Engineer: Which surface of the target, a CVNH domain-containing protein from Bradyrhizobium, does this antibody Fv cover?

Target: MRNMAMLAVATILSAATAARADSVPVERGYYVRSDTPCQQASNATITLFNGISFGNAHLECRKPAIQKLADGSFQITEHCRDTQGRGGPWTALTTTYAVPSRTEFMRMTPYGKASFRYCKQSDLPEPWSTTDLGSYGVK

Starting design: VH: QVQLLESGAVLARPGTSVKISCKASGFTSKSMLIHWVKQRPGQGLEWIGGNFLSIPFTMYDPKFQGRVTITADTSTSTVFMELSSLRSEDTAVYYCARDKADRFAYWGQGTLVTVSS VL: DIQMTQSPSSLSASVGDRVTITCKASQDVSSSLSWYQQKPEKAPKSLIYYSSKLADGVPSRFSGSGSGTDYTLTISSLQPEDFATYYCLQSNYWVDTFGGGTKVEIK

In silico complex, binder last:
Amino acid sequence: MRNMAMLAVATILSAATAARADSVPVERGYYVRSDTPCQQASNATITLFNGISFGNAHLECRKPAIQKLADGSFQITEHCRDTQGRGGPWTALTTTYAVPSRTEFMRMTPYGKASFRYCKQSDLPEPWSTTDLGSYGVK
Amino acid sequence: QVQLLESGAVLARPGTSVKISCKASGFTSKSMLIHWVKQRPGQGLEWIGGNFLSIPFTMYDPKFQGRVTITADTSTSTVFMELSSLRSEDTAVYYCARDKADRFAYWGQGTLVTVSS
Amino acid sequence: DIQMTQSPSSLSASVGDRVTITCKASQDVSSSLSWYQQKPEKAPKSLIYYSSKLADGVPSRFSGSGSGTDYTLTISSLQPEDFATYYCLQSNYWVDTFGGGTKVEIK
Repeated sequence: MRNMAMLAVATILSAATAARADSVPVERGYYVRSDTPCQQASNATITLFNGISFGNAHLECRKPAIQKLADGSFQITEHCRDTQGRGGPWTALTTTYAVPSRTEFMRMTPYGKASFRYCKQSDLPEPWSTTDLGSYGVK
Repeated sequence: QVQLLESGAVLARPGTSVKISCKASGFTSKSMLIHWVKQRPGQGLEWIGGNFLSIPFTMYDPKFQGRVTITADTSTSTVFMELSSLRSEDTAVYYCARDKADRFAYWGQGTLVTVSS
Repeated sequence: DIQMTQSPSSLSASVGDRVTITCKASQDVSSSLSWYQQKPEKAPKSLIYYSSKLADGVPSRFSGSGSGTDYTLTISSLQPEDFATYYCLQSNYWVDTFGGGTKVEIK
């Protein structure tokens, strides 16, 4: 928006789409394991998609690198640390996402796989129901 | 009202191929994940693989990879499993099952494939 | 490769008996374990998912428990319609793996 008026000529057409794409084609917001009702979400079952990467209360991650694979899935490599206790060393974590719709994904790591679906914020328990998502870039 | 309907029984010769179908009806979700499960006569269940209806992502058990091809036709809500280079041990009932919340919640009626010389 | 060892392979029981069936995984499956019932000539039916959650319409006499590598299906009071073969399934890894099955027969 800020510089759109200065570049409102048709010449901005082709490159802008690549610069604005979310890393994974799902809605930004909260996702909960599909085997768990949204109202029963916990730190172990919830993740937040901010348009670039996924996070939760247990992990802090940085420097995301995104790769779309030949089978149509998405791979995100980040450097993560545990937010419980004192933090700890940054460790590389690679996660694969199969994305059958804009509101559902299957997340796969070397440690396991699980399906997730979008939960409206109003359907979640505290603290997620009242978290200011604007501060995470979600709105 | 959710239903998985499989194609009819097949009699085939060794060395040929078979392609069986699983048509989903009564589903409203675009994210349908369909699994295929083999059961030889008098034997247990054996997972073959699965795919999403809406994307090309497919998972296979390595022991079937190379002989099994799982595909989908989104316009007809149908998943297919093709098994090539048929052997006598491929004689089995083949089920499709729909994944819901990481469980096989809905099952087709099964397709008997008989491989005989 | 993950191995699922289901025990016993068969058992005989009377109506009203408590029946316990176990599955042991060769490695941690993080409660991504489900149970299925199959009657002769029929497709399997979902009973339990995520180790202990009861599928819709399944009677409360069925229960599941366990974590890590060791999981149990319990039928608290066996009914005539419960004579069937039962399978566990792990779905924690790329490849799903069924247990070998447990046939529950009338004594």

Analyst: It covers a set of strands and neighboring loops. VH lies over the target's nonpolar A98, V99, P100, M106 and M108, while VL meets charged R33, D35 and K113. All binding effects here come from structure prediction, not laboratory testing. Numbering is sequential along each chain, and residues without a VH or VL label are the target's.

Engineer: The first round is VH F52→L, in CDR-H2, where the ring rests on A98, P100 and M106. What happens?

Analyst: Predicted binding is much weaker than for the starting design, and no reliable pose emerges. Leucine is hydrophobic too, but probably cannot cover this patch as a broad, flat ring does.

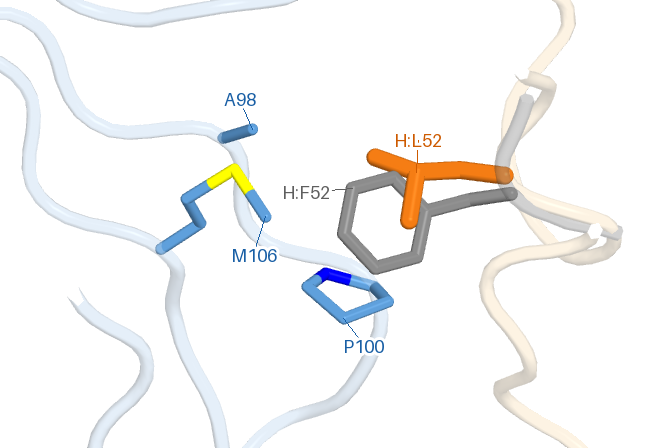
VH F52→L near A98, P100 and M106, with the old side chain gray, the new one orange and target residues blue. Dashes in these pictures mark polar contacts in a single prediction; the text counts only contacts that most of the models share.

Engineer: What about VL W94→F + D96→S, in CDR-L3? The tryptophan leans on M108, and the aspartate forms a salt bridge with K113.

Analyst: The pair comes out behind in the prediction. The binder sits differently, with VL F94 against N43, A44 and H58, and VL S96 lacking a steady partner. A smaller ring, a lost charge or both could explain the shift.

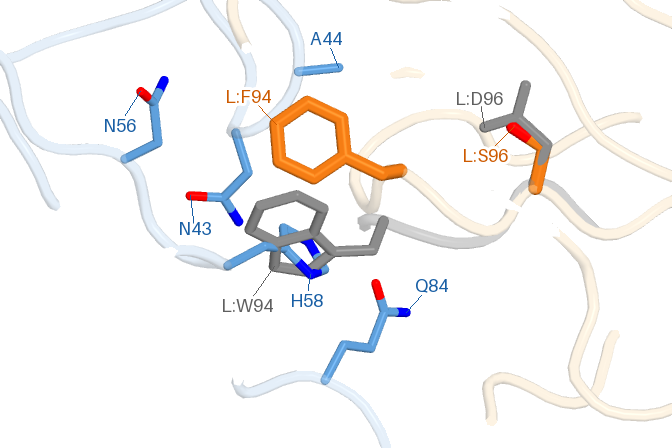
VL W94→F + D96→S, with N43, A44, N56, H58 and Q84.

Engineer: How does VH P56→M fare? That CDR-H2 proline lies against D71.

Analyst: It is a far poorer predicted binder, with no dependable placement. Proline restricts the backbone, so it may hold the loop in a shape that flexible methionine does not maintain.

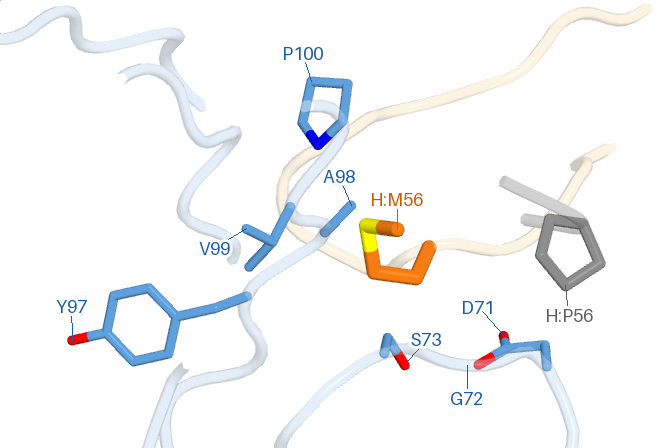
VH P56→M, with D71, S73, A98 and P100 among the target residues.

Engineer: Take VH S29→I + S54→V. The first serine, in CDR-H1, grazes E104; the second, in CDR-H2, hydrogen-bonds to the P100 backbone.

Analyst: Predicted affinity decreases sharply, and the pose is uncertain. Valine has no hydroxyl to make that bond, a plausible cost, though the isoleucine may contribute too.

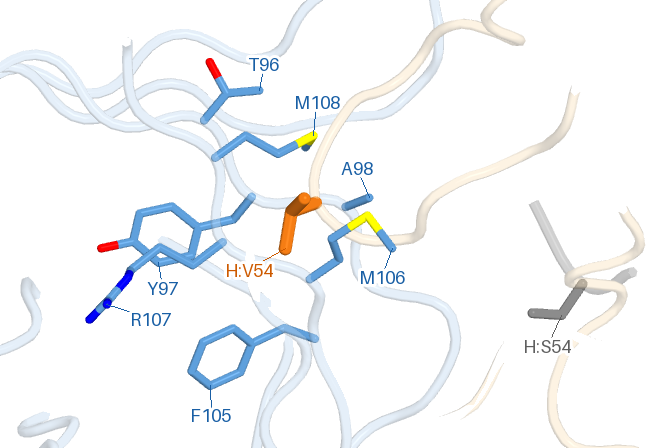
VH S54→V, with A98, M106 and M108 among the target residues.

Engineer: And VH D102→N + VL Y93→A? The CDR-H3 aspartate sits near D35, touches S115 and hydrogen-bonds to its side chain and backbone. The CDR-L3 tyrosine bonds to K113 through its own backbone.

Analyst: Predicted binding is stronger, making this the best design so far. VH N102 hydrogen-bonds to D35, keeps the bond to the S115 backbone, and nestles against D35, A114 and S115. VL A93 retains the backbone bond, which needs no ring. Elsewhere, VL S32 gains a hydrogen bond to R33, and VH A101 loses its packing on S34. Replacing repulsion between two acids with a hydrogen bond likely helps, but neither change is tested alone.

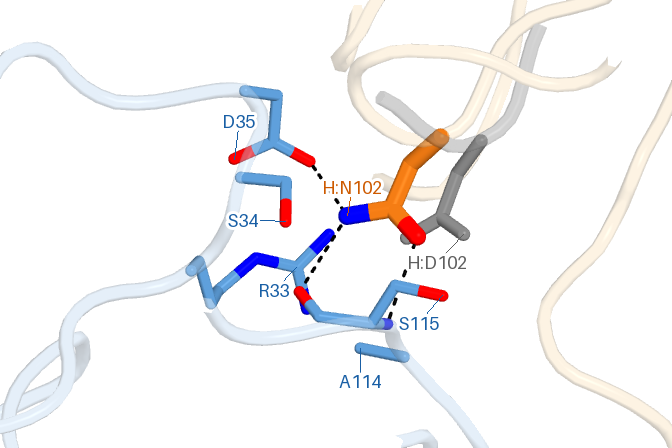
VH D102→N, with R33, S34, D35, A114 and S115.

Engineer: With both carried forward, what does VH S54→D + A101→N do? The serine bonds to the P100 backbone, and the CDR-H3 alanine only brushes S34 and D35.

Analyst: The calculation strongly disfavors it. In a different pose, VH D54 just skims S34 and S115, and VH N101 hardly reaches Y111. Aspartate cannot donate a hydrogen bond as serine can, which may matter, though the two effects cannot be separated.

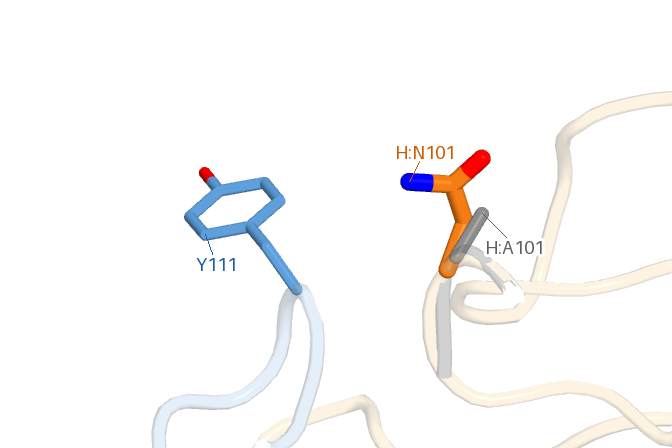
VH A101→N, with Y111.

Engineer: Consider VL Y50→K + D96→E. The CDR-L2 tyrosine lies on R33 and D35, and the aspartate pairs with K113.

Analyst: This comes out far behind in the prediction, without a trustworthy pose. Lysine might suit D35, but it removes the ring and puts positive charge near R33. Glutamate keeps its charge but may be too long for the salt bridge.

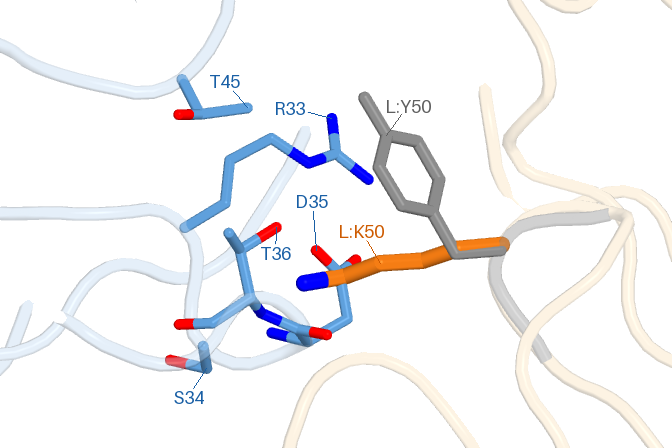
VL Y50→K, with R33, S34, D35, T36 and T45.

Engineer: What comes of VH S54→Y + I55→M? The serine has its bond to P100, and the isoleucine covers A98, V99 and P100.

Analyst: Predicted binding is far weaker, and the model cannot place the binder with confidence. Tyrosine may crowd the serine's small site, and methionine may fit less snugly than branched isoleucine.

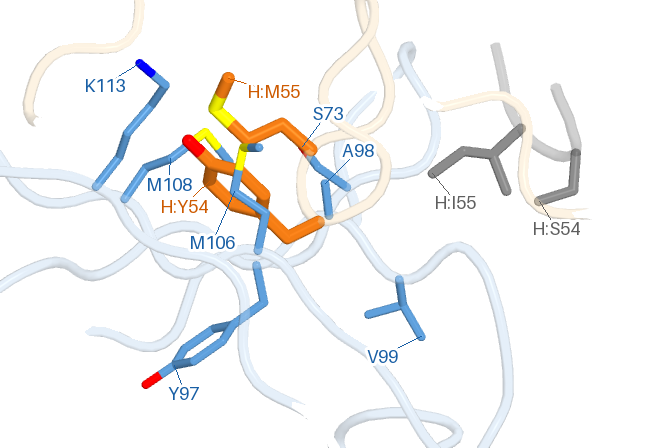
VH S54→Y + I55→M, with A98, V99, M106 and M108 among the target residues.

Engineer: How about VH F57→G + A101→K? The CDR-H2 phenylalanine contacts D71, S73, A98 and M108, with a backbone-to-backbone bond to D71. The alanine lightly touches S34 and D35.

Analyst: Predicted affinity decreases steeply, with no convincing pose. Glycine removes the ring and loosens the loop, which seems costly, although the lysine could also interfere.

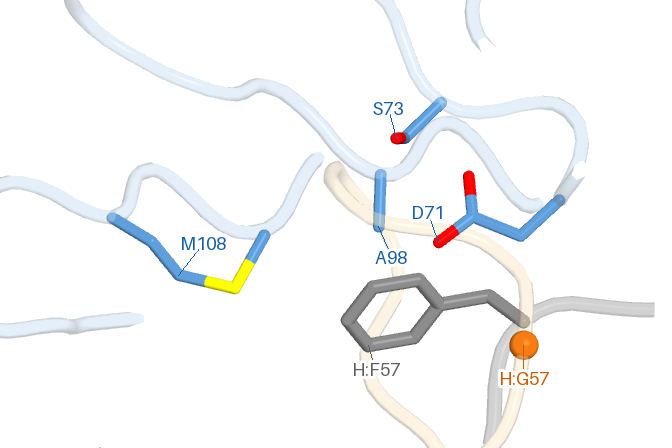
VH F57→G, with D71, S73, A98 and M108.

Engineer: Now VH F52→Y + VL D96→E. Here the ring sits on P100 and M106, and the aspartate bridges to K113.

Analyst: That is a poorer predicted binder. The pose shifts: VH Y52 touches A44 and bonds to R33 through its backbone, while VL E96 has no lasting contact. The hydroxyl may suit the nonpolar patch poorly, or the longer acid may upset the charge pairing.

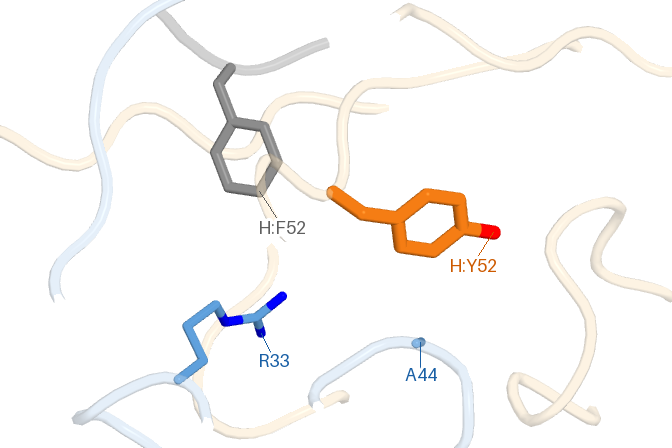
VH F52→Y, with R33 and A44.

Engineer: What does VL K53→R do? At this stage the CDR-L2 lysine simply rests against D35.

Analyst: Predicted affinity increases, and this becomes the best design so far. VL R53 hydrogen-bonds to the D35 backbone and to Q40. Arginine keeps the positive charge, and its longer reach and extra donors probably let it span both. As a lone change, it earns the credit.

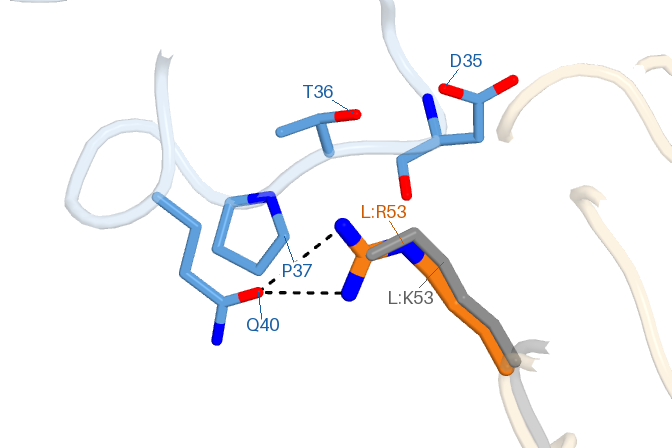
VL K53→R, with D35, T36, P37 and Q40.

Engineer: Keeping that arginine, what about VH F52→Y + VL D96→Y? The phenylalanine covers A98, P100 and M106, and the aspartate still pairs with K113.

Analyst: The combination is disfavored by the calculation. The binder moves, putting both tyrosines against A44, with the VH Y52 backbone bonded to R33. The salt bridge is gone, but both rounds with VH Y52 show the same new contacts for it, so that change may help drive the move.

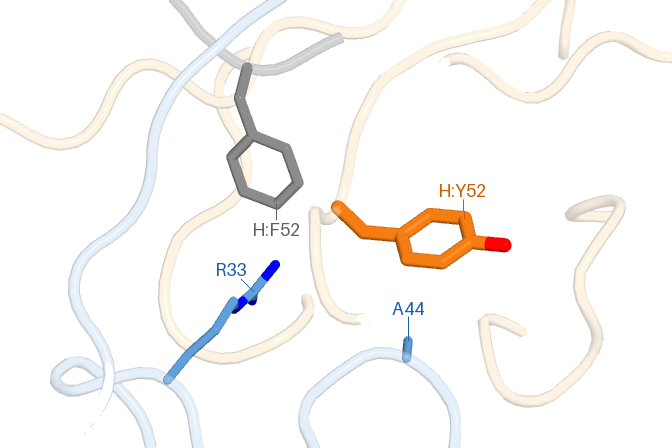
VH F52→Y, with R33 and A44.

Engineer: And VH I55→V + N102→I? The isoleucine lies on A98, V99 and P100. The asparagine touches D35, A114 and S115, bonding to D35 and the S115 backbone.

Analyst: It falls well behind in the prediction, and no pose is reliable. Valine offers less nonpolar surface, and an isoleucine side chain cannot hydrogen-bond. Either loss could be responsible.

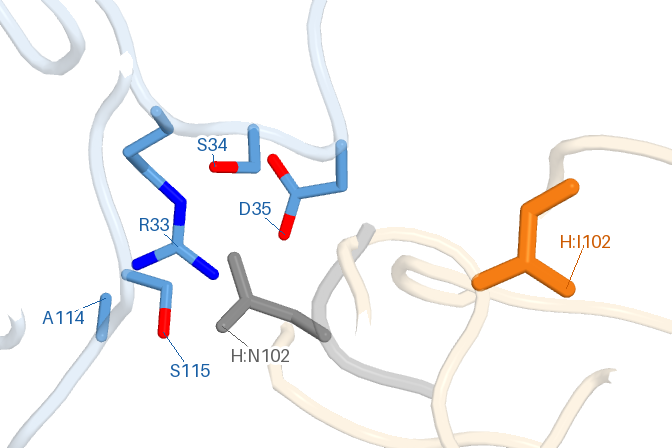
VH N102→I, with R33, S34, D35, A114 and S115.

Engineer: What about VL N92→Q + V95→E, in CDR-L3? The asparagine bonds to the Y111 backbone, and its own backbone pairs with that of K113. The valine has no regular contact.

Analyst: Predicted binding is about the same, so neither change is kept. VL Q92 preserves both bonds and also touches G112, while VL E95 stays uninvolved. The longer amide apparently does the same job.

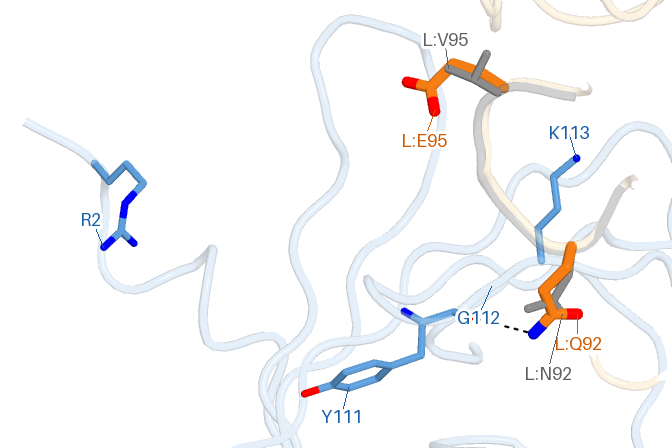
VL N92→Q + V95→E, with R2, Y111, G112 and K113.

Engineer: Which design is best overall?

Analyst: The one carrying VH D102→N + VL Y93→A + VL K53→R. Its predicted binding is much stronger than the starting design's, and its interface is modelled with confidence.

Final design: VH: QVQLLESGAVLARPGTSVKISCKASGFTSKSMLIHWVKQRPGQGLEWIGGNFLSIPFTMYDPKFQGRVTITADTSTSTVFMELSSLRSEDTAVYYCARDKANRFAYWGQGTLVTVSS VL: DIQMTQSPSSLSASVGDRVTITCKASQDVSSSLSWYQQKPEKAPKSLIYYSSRLADGVPSRFSGSGSGTDYTLTISSLQPEDFATYYCLQSNAWVDTFGGGTKVEIK

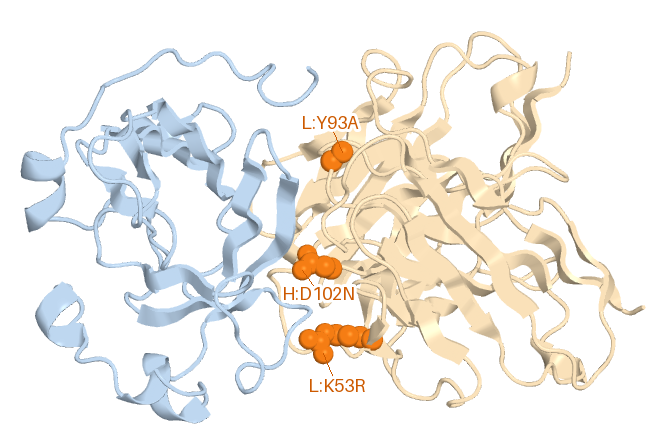
The whole final complex, with the target pale blue, the binder pale orange and side chains that differ from the start as orange spheres.

Engineer: So what does this target want from a binder?

Analyst: The predictions favor an intact CDR-H2: VH F52, I55 and F57 on the nonpolar patch around A98, small VH S54 bonding to the P100 backbone, and rigid VH P56 beside D71. Around D35, they favor hydrogen-bond donors, neutral VH N102 and positive VL R53, alongside the ring of VL Y50. They also favor keeping VL W94 on M108 and short, acidic VL D96 against K113. VL 92 accepts either amide, and VL 93 can be small because its backbone makes the contact.

The calculations argue against reshaping CDR-H2, stripping its rings, disturbing the K113 salt bridge or placing an acid beside D35. Most of these preferences are inferred from paired changes; only those at VH 52, VH 56 and VL 53 have a single change behind them.